Mutating a minibinder against a Chloroflexota response regulator

The target was a response regulator transcription factor from Chloroflexota, or possibly one domain of it. The binder was an 83-residue miniprotein.

Target sequence: MAEKILVIDDDMDLTNLVGQVLRKEGFEAIGAASASQGLRAAFEHHPSLILLDVVMPDMDGWETCRRLRELSDIPIIFMSAHGAVEDVVKGLSLGGDDFLVKPTPFVELVARVRACLRRSPERNHTAEITFGQIDFKMNFSKREVLLRGHRIDLSSREFDLLAALVRNTDRVISREELVSEAWGPEGEAAVDRLKLYILNLRRKLERNPRRPEMILTVRGIGYRFNPN

Starting binder: MSRIYTVEELRKAKKRNYRELAELIREMTLSDEYFSRALNLYWVLYYKLRNPKNFSLEEINKVYREFEEALKKARREARRRRR

In silico complex, binder last:
Amino acid sequence: MAEKILVIDDDMDLTNLVGQVLRKEGFEAIGAASASQGLRAAFEHHPSLILLDVVMPDMDGWETCRRLRELSDIPIIFMSAHGAVEDVVKGLSLGGDDFLVKPTPFVELVARVRACLRRSPERNHTAEITFGQIDFKMNFSKREVLLRGHRIDLSSREFDLLAALVRNTDRVISREELVSEAWGPEGEAAVDRLKLYILNLRRKLERNPRRPEMILTVRGIGYRFNPN
Amino acid sequence: MSRIYTVEELRKAKKRNYRELAELIREMTLSDEYFSRALNLYWVLYYKLRNPKNFSLEEINKVYREFEEALKKARREARRRRR
Repeated sequence: MAEKILVIDDDMDLTNLVGQVLRKEGFEAIGAASASQGLRAAFEHHPSLILLDVVMPDMDGWETCRRLRELSDIPIIFMSAHGAVEDVVKGLSLGGDDFLVKPTPFVELVARVRACLRRSPERNHTAEITFGQIDFKMNFSKREVLLRGHRIDLSSREFDLLAALVRNTDRVISREELVSEAWGPEGEAAVDRLKLYILNLRRKLERNPRRPEMILTVRGIGYRFNPN
Repeated sequence: MSRIYTVEELRKAKKRNYRELAELIREMTLSDEYFSRALNLYWVLYYKLRNPKNFSLEEINKVYREFEEALKKARREARRRRR
């Protein structure tokens, strides 16, 4: 099955050429001439990667990325006319996975698309995570959780919170960081509700929610997921 | 004697230049040196033409001439393959 690439750029001739090159290189390609069209296409087509132009009329690529991150962790490569360190840092801090300075050779564009798709799924954008010690499986693409052979029914917010915990089993995550990673940069209002969501996750996942073994509180610091 | 094209003339040629590349892509890939170069020069040309005051007209025309040369060579190679 060919990986599907979404190209969001208001220059339609360039978008079409990039798409045709990508198809010749073995990908499927979808073009979008605006941010709104791109957001719709991302929702409808579930691309494996997004090439996102920074400068677009109405809504720029920075804001478009922010909105995409509210809905998914699909890899994003920014395309920008400016290669200043500040712009690269901005793009990556907004959740972008790579940054291209326009214009760039098409060979390089394709190579970066391939590299981004080959990268280890530490972010697990479409990967499945399995913790055999606790008989836990989580499929990020299907948004499914299996625990001890049973499907666990989670709301979208509960799934995203659990996903953030599961992706960070090697450390304790502060309340603020956890909310930001799970639900986006609007953390302060959501931080007050975090305890309720953690309680709900424990009720659904723990053998005994009053003595949690999977979702642990580390007092004064935050939360941690125990994969053992 | 090389003609110097205006920014507006080069902007008007954008669709024609796109169509020529789109026809070649049916037969060629990035491993085809002249075609790959023509694709890259198309992007460089129209990047400069979005903000033409940042570049001299002579610089823009140099890119255009290189684009046309690469495109001509790519078309010649494509014709040879159809034999």

The target's site combined hydrophobic residues (Leu14, Leu17, Val21, Pro103, Pro105, Phe106, Val107) with acidic Asp10, Asp11 and Asp13 and polar Gln20, Lys24 and Glu25. The binder met it with two helices and a connecting loop. All structures and binding effects here were computed, and none were measured. Each candidate was made from, and compared with, the best design so far, called the reference.

1. The A22I candidate was predicted to perform better against the target than the starting design. In binder helix 1, alanine had only grazed target Leu17 and Gln20, whereas the larger isoleucine rested against Gln20. Binder Leu30 also gained target Val110, although binder Tyr18 lost its hydrogen bond to Gln20. Closer packing may explain the gain. A22I was carried forward.

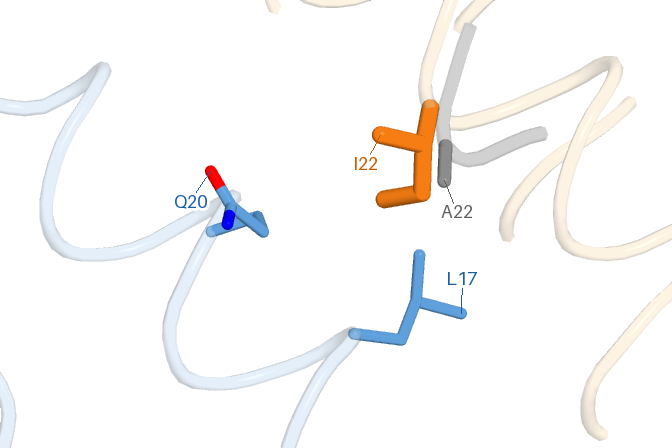
A22I beside target Leu17 and Gln20, with the old side chain gray, the new one orange and target residues blue. These views use one predicted model apiece and draw its polar contacts as dashes; the discussion ignores those that don't recur across predictions.

2. For K15Y/M28W/L30N/N40W, predicted binding deteriorated sharply. The binder's loop residue Leu30 had lain against target Val21, Glu25, Phe106, Val107 and Val110; asparagine made only a hydrogen bond to Glu25. Binder Trp40 lost asparagine's hydrogen bond to the target Phe106 backbone. New contacts from binder Trp28, and a faint one from Tyr15, apparently could not compensate. The reference stood.

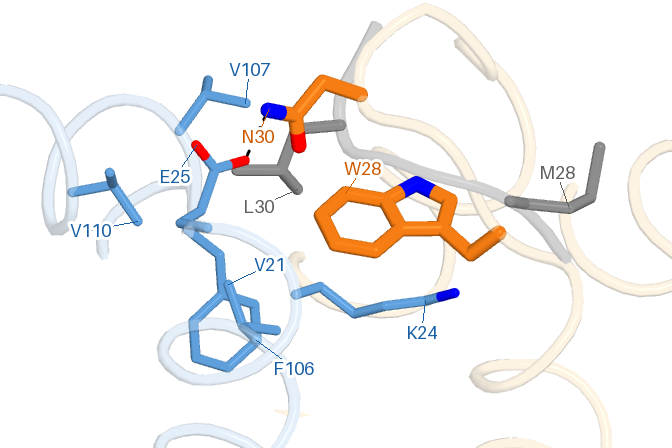
L30N and M28W with target Val21, Lys24, Glu25, Phe106, Val107 and Val110.

3. The model suggested that Y18R/I22V/E27L/N40Q left affinity far lower. Binder Arg18 gained a salt bridge to target Asp13, while positions 22 and 27 kept similar contacts. In helix 2, Gln40 still touched target Pro105 but lost the bond to the Phe106 backbone, perhaps because glutamine was too long. That loss was a plausible cause, though not an isolated one. Nothing was kept.

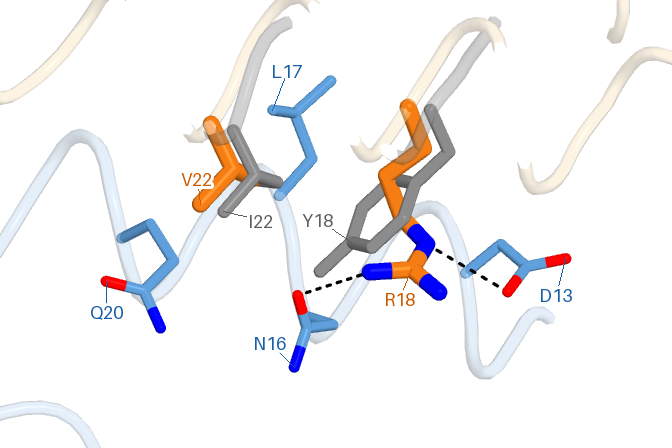
Y18R and I22V with target Asp13, Asn16, Leu17 and Gln20.

4. The Y18L candidate outperformed the reference in the prediction. In binder helix 1, tyrosine had contacted target Asn16 and Leu17; leucine sat against Asp13 and Leu17, and binder Leu21 regained contact with Leu17. A smaller nonpolar side chain probably fitted better around this target leucine. The candidate became the reference.

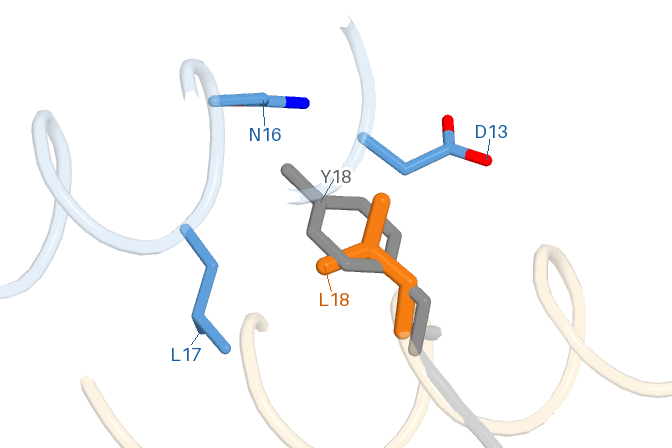
Y18L with target Asp13, Asn16 and Leu17.

5. With K15E/L18I/L30E/N40A, modelled binding fell steeply. No reliable complex emerged, so the new contacts were unknown. Chemically, the mutations reversed the charge of binder Lys15, which had paired with target Asp13, put an acid where Leu30 had met a largely hydrophobic patch, and removed the hydrogen-bonding group of Asn40. Any of these could have mattered, and the reference remained.

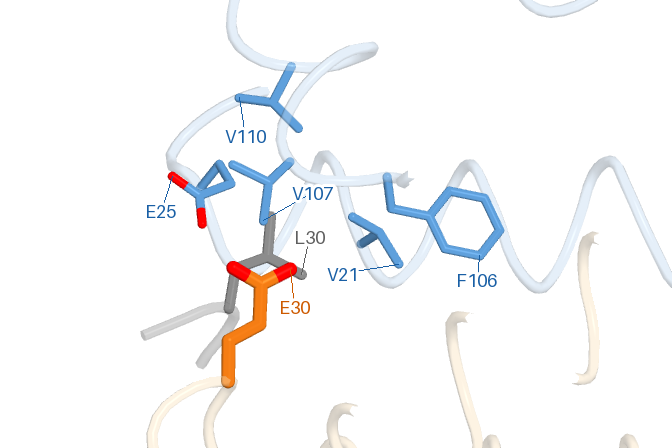
L30E with target Val21, Glu25, Phe106, Val107 and Val110.

6. The model indicated that Y46I lowered affinity. In binder helix 2, tyrosine had made no lasting target contact, and isoleucine reached Asp13. However, binder Lys14 lost its salt bridge to target Asp11, and Lys15 lost its bridge to Asp13. In this setting, the added contact seemingly did not repay the disruption nearby. The mutation was set aside.

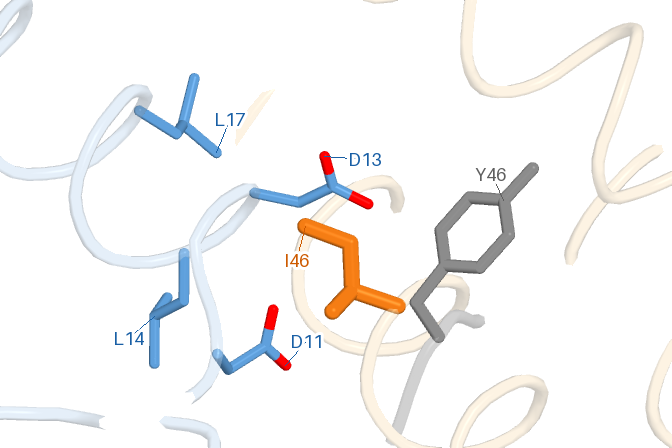
Y46I with target Asp11, Asp13, Leu14 and Leu17.

7. The L18I/Y46M/Y47V/K48Q candidate was expected to perform worse than the reference. Binder Ile18 kept target Leu17 but lost Asp13, Met46 reached Asp13 and Leu14, and Val47 exchanged Ala81 for Lys102 while retaining Pro103. Binder position 48 stayed clear of the target. The same salt bridges vanished as in candidate 6, suggesting a shared cost. The reference was retained.

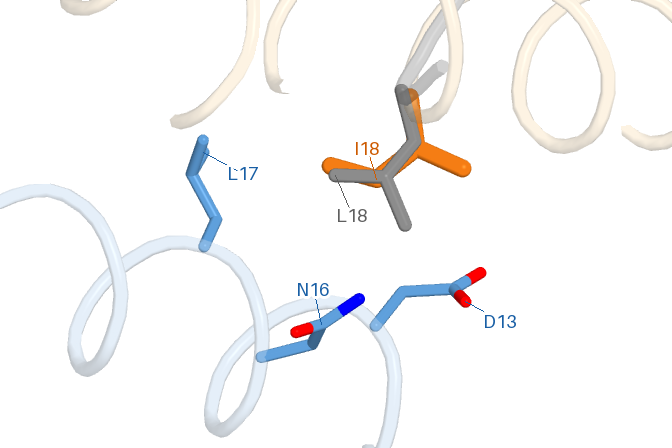
L18I with target Asp13, Asn16 and Leu17.

8. For I22G/E27K/L30E/R50E, computed binding worsened greatly. The binder could not be placed with confidence. Glycine removed the side chain that had met target Gln20 and may have weakened helix 1. Binder Leu30 again became an acid, and R50E put a negative charge where arginine had paired with target Asp10. Blame could not be divided, and the candidate was dropped.

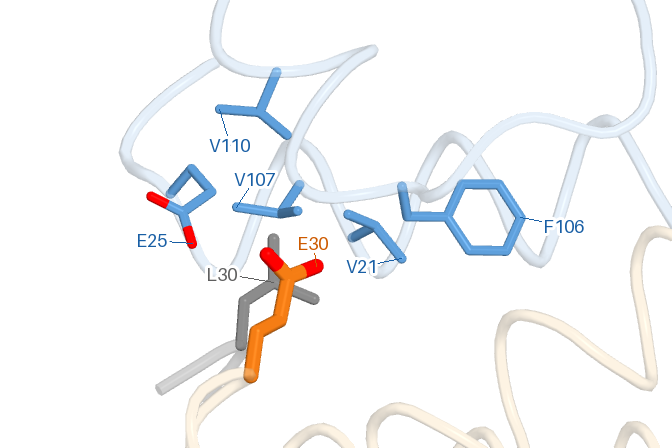
L30E with target Val21, Glu25, Phe106, Val107 and Val110.

9. According to the model, K14R/L18E/S36K/Y42W left affinity much lower. Binder Glu18 gave up leucine's packing and brought a like charge close to target Asp13, probably causing repulsion. Binder Arg14 bridged only Asp13, and Arg50 lost target Asp10. Binder Trp42 spread across target Asp13, Leu14 and Leu17, and Lys36 met Val107, but these additions did not rescue the candidate. The reference stayed.

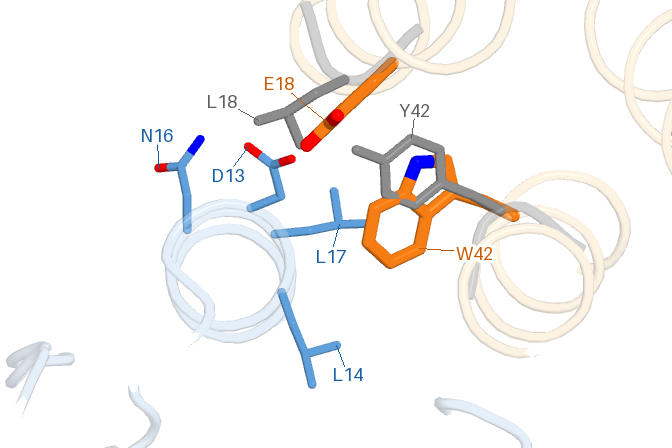
Y42W and L18E with target Asp13, Leu14, Asn16 and Leu17.

10. The Y42M/Y46I/Y47V/R50K candidate was predicted to do better than the reference. Along binder helix 2, Met42 kept target Leu17, Val47 kept Pro103 but released Ala81, and Lys50 preserved the bridge to Asp10. Binder Ile46, unfavorable alone, now reached target Leu14 as well as Asp13. Binder Lys14 again lost target Asp11, but this time Lys15 held Asp13. Smaller neighbors may have let the isoleucine settle differently. All four mutations were carried forward.

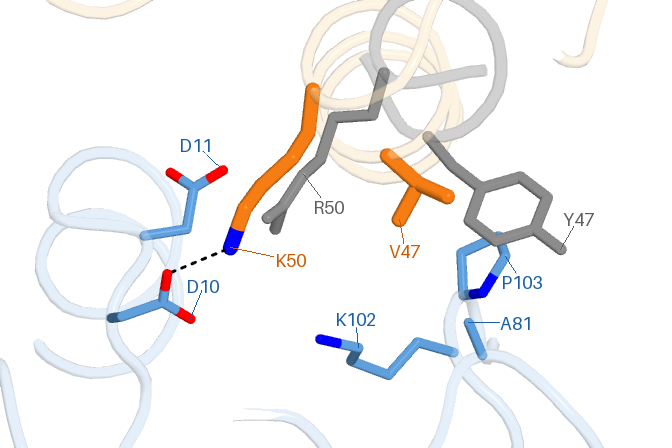
Y47V and R50K with target Asp10, Asp11, Ala81, Lys102 and Pro103.

11. For L18K/I25Y/W43L/K50R, predicted binding dropped markedly. Binder Trp43 had lain among target Leu14, Met79, Lys102, Pro103, Thr104, Phe106 and Leu109; leucine reached only Leu14, Pro103 and Phe106, perhaps underfilling the space. Binder Lys18 traded packing against target Leu17 for polar bonds to Asp13 and Asn16, while Lys15 lost its bridge. Binder Tyr25 shifted from target Gln20 to Val21, and Arg50 still paired with Asp10. Nothing was adopted.

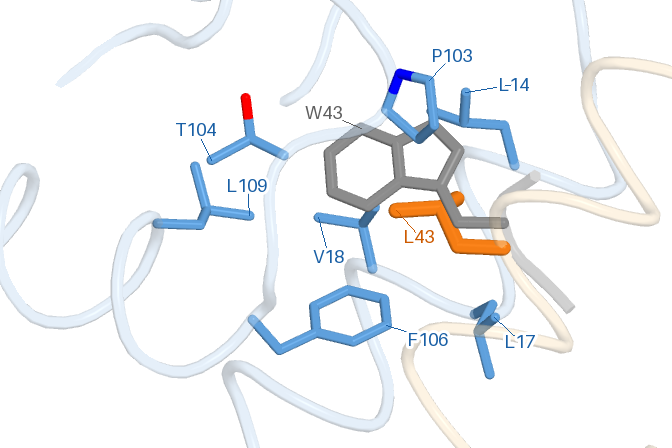
W43L with target Leu14, Leu17, Val18, Pro103, Thr104, Phe106 and Leu109.

12. The model suggested that I22A/W43F/V44A/K48R raised affinity. Binder Phe43 lost target Met79 and Leu109 but, unlike leucine, kept Lys102 and Thr104, so a flat ring seemed to suit the space. Binder Ala44 still met target Pro103, which Arg48 brushed. Restoring Ala22 loosened contact with target Gln20, while binder Ile25 gained Val21 and Ile46 gained Leu17. No single mutation could be credited, and the set became the reference.

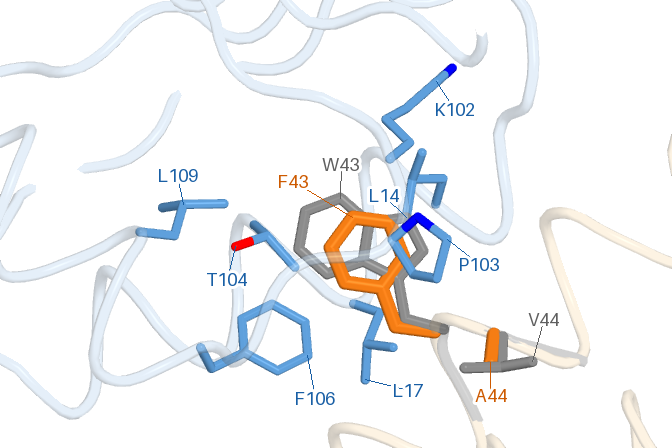
W43F and V44A with target Leu14, Leu17, Lys102, Pro103, Thr104, Phe106 and Leu109.

13. The E27I candidate performed about on par with the reference in the model. Both side chains at this binder helix 1 position only skimmed target Lys24, so the negative charge probably contributed little. The mutation was not kept.

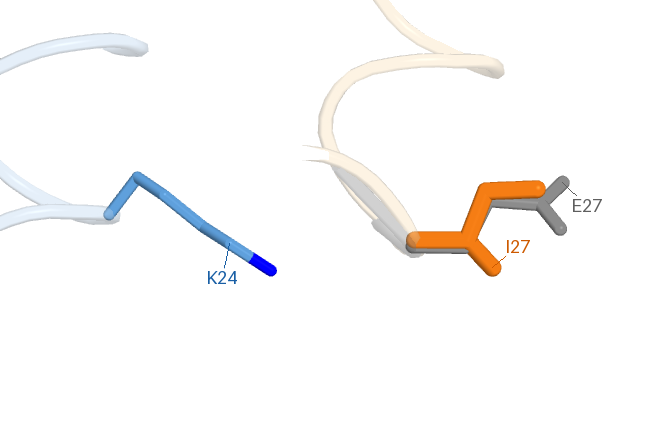
E27I with target Lys24.

14. With I25V/E27Y/L39F/I46V, expected binding declined sharply. Binder Val25 lost target Val21, Val46 kept Leu14 but lost Asp13 and Leu17, and Tyr27 made no lasting contact. Binder Phe39 added target Leu17, and new salt bridges formed elsewhere. Shortening both isoleucines may have loosened the hydrophobic packing more than those gains could offset. The reference held.

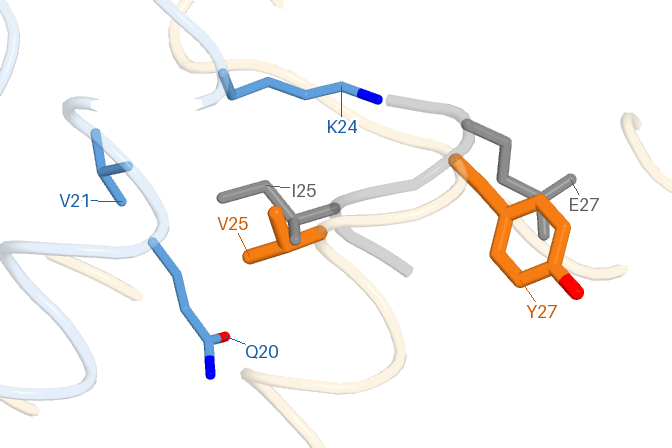
I25V and E27Y with target Gln20, Val21 and Lys24.

15. The model put affinity for A22V/L39V/N40D/I46Y far below the reference. Binder Val39 lost target Val21, and Val22 made only glancing contacts. Binder Asp40 kept the bond to the target Phe106 backbone, and Tyr46 kept isoleucine's partners. Binder Lys50 gained target Asp53 but approached the like-charged Lys102. These changes did not clearly explain so large a drop. The candidate was discarded.

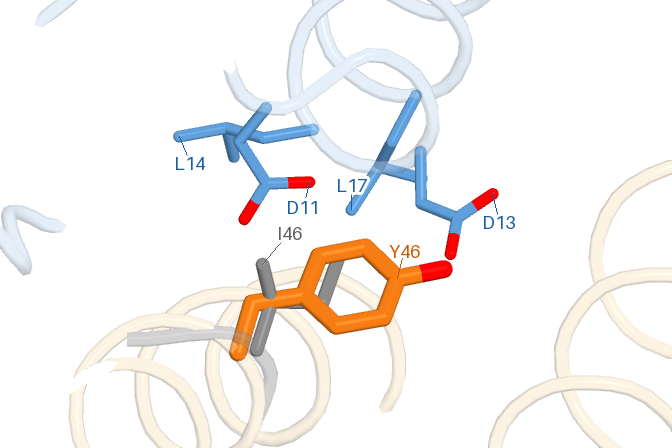
I46Y with target Asp11, Asp13, Leu14 and Leu17.

The best design overall was candidate 12, predicted to bind far better than the start and with a confidently modelled interface. It carried Y18L/Y42M/W43F/V44A/Y46I/Y47V/K48R/R50K, with position 22 back at alanine.

Final binder: MSRIYTVEELRKAKKRNLRELAELIREMTLSDEYFSRALNLMFALIVRLKNPKNFSLEEINKVYREFEEALKKARREARRRRR

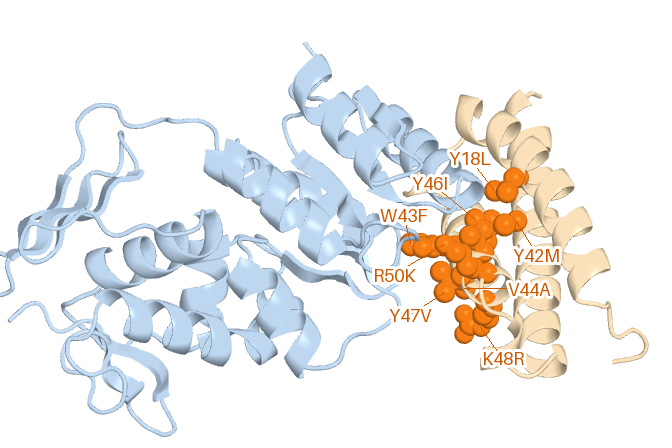
The final complex, with the target pale blue, the binder pale orange and side chains that differ from the start as orange spheres.

The predictions favored a hydrophobic binder face built mostly from medium-sized side chains. Binder Leu18, Met42 and Ile46 gathered around target Leu17, although Ile46 was favored only alongside other helix 2 changes. Binder Ile25, Leu30 and Leu39 covered target Val21, with the two leucines also meeting Phe106. An aromatic ring at binder position 43 lay between target Leu14 and Phe106, while small residues at 44 and 47 sufficed beside Pro103.

Around this core, the predictions favored binder Asn40 for its hydrogen bond to the target Phe106 backbone, and positive charges at binder positions 14, 15 and 50 facing target Asp13 and Asp10. Binder position 27 appeared tolerant.

Disfavored candidates included those with a charge at binder position 18, a polar residue at 30, an acid at 15 or 50, a replacement for Asn40, leucine at 43, or valine at 25, 39 or 46. These mutations all came in combinations, so each is a caution whose individual cost remains unknown.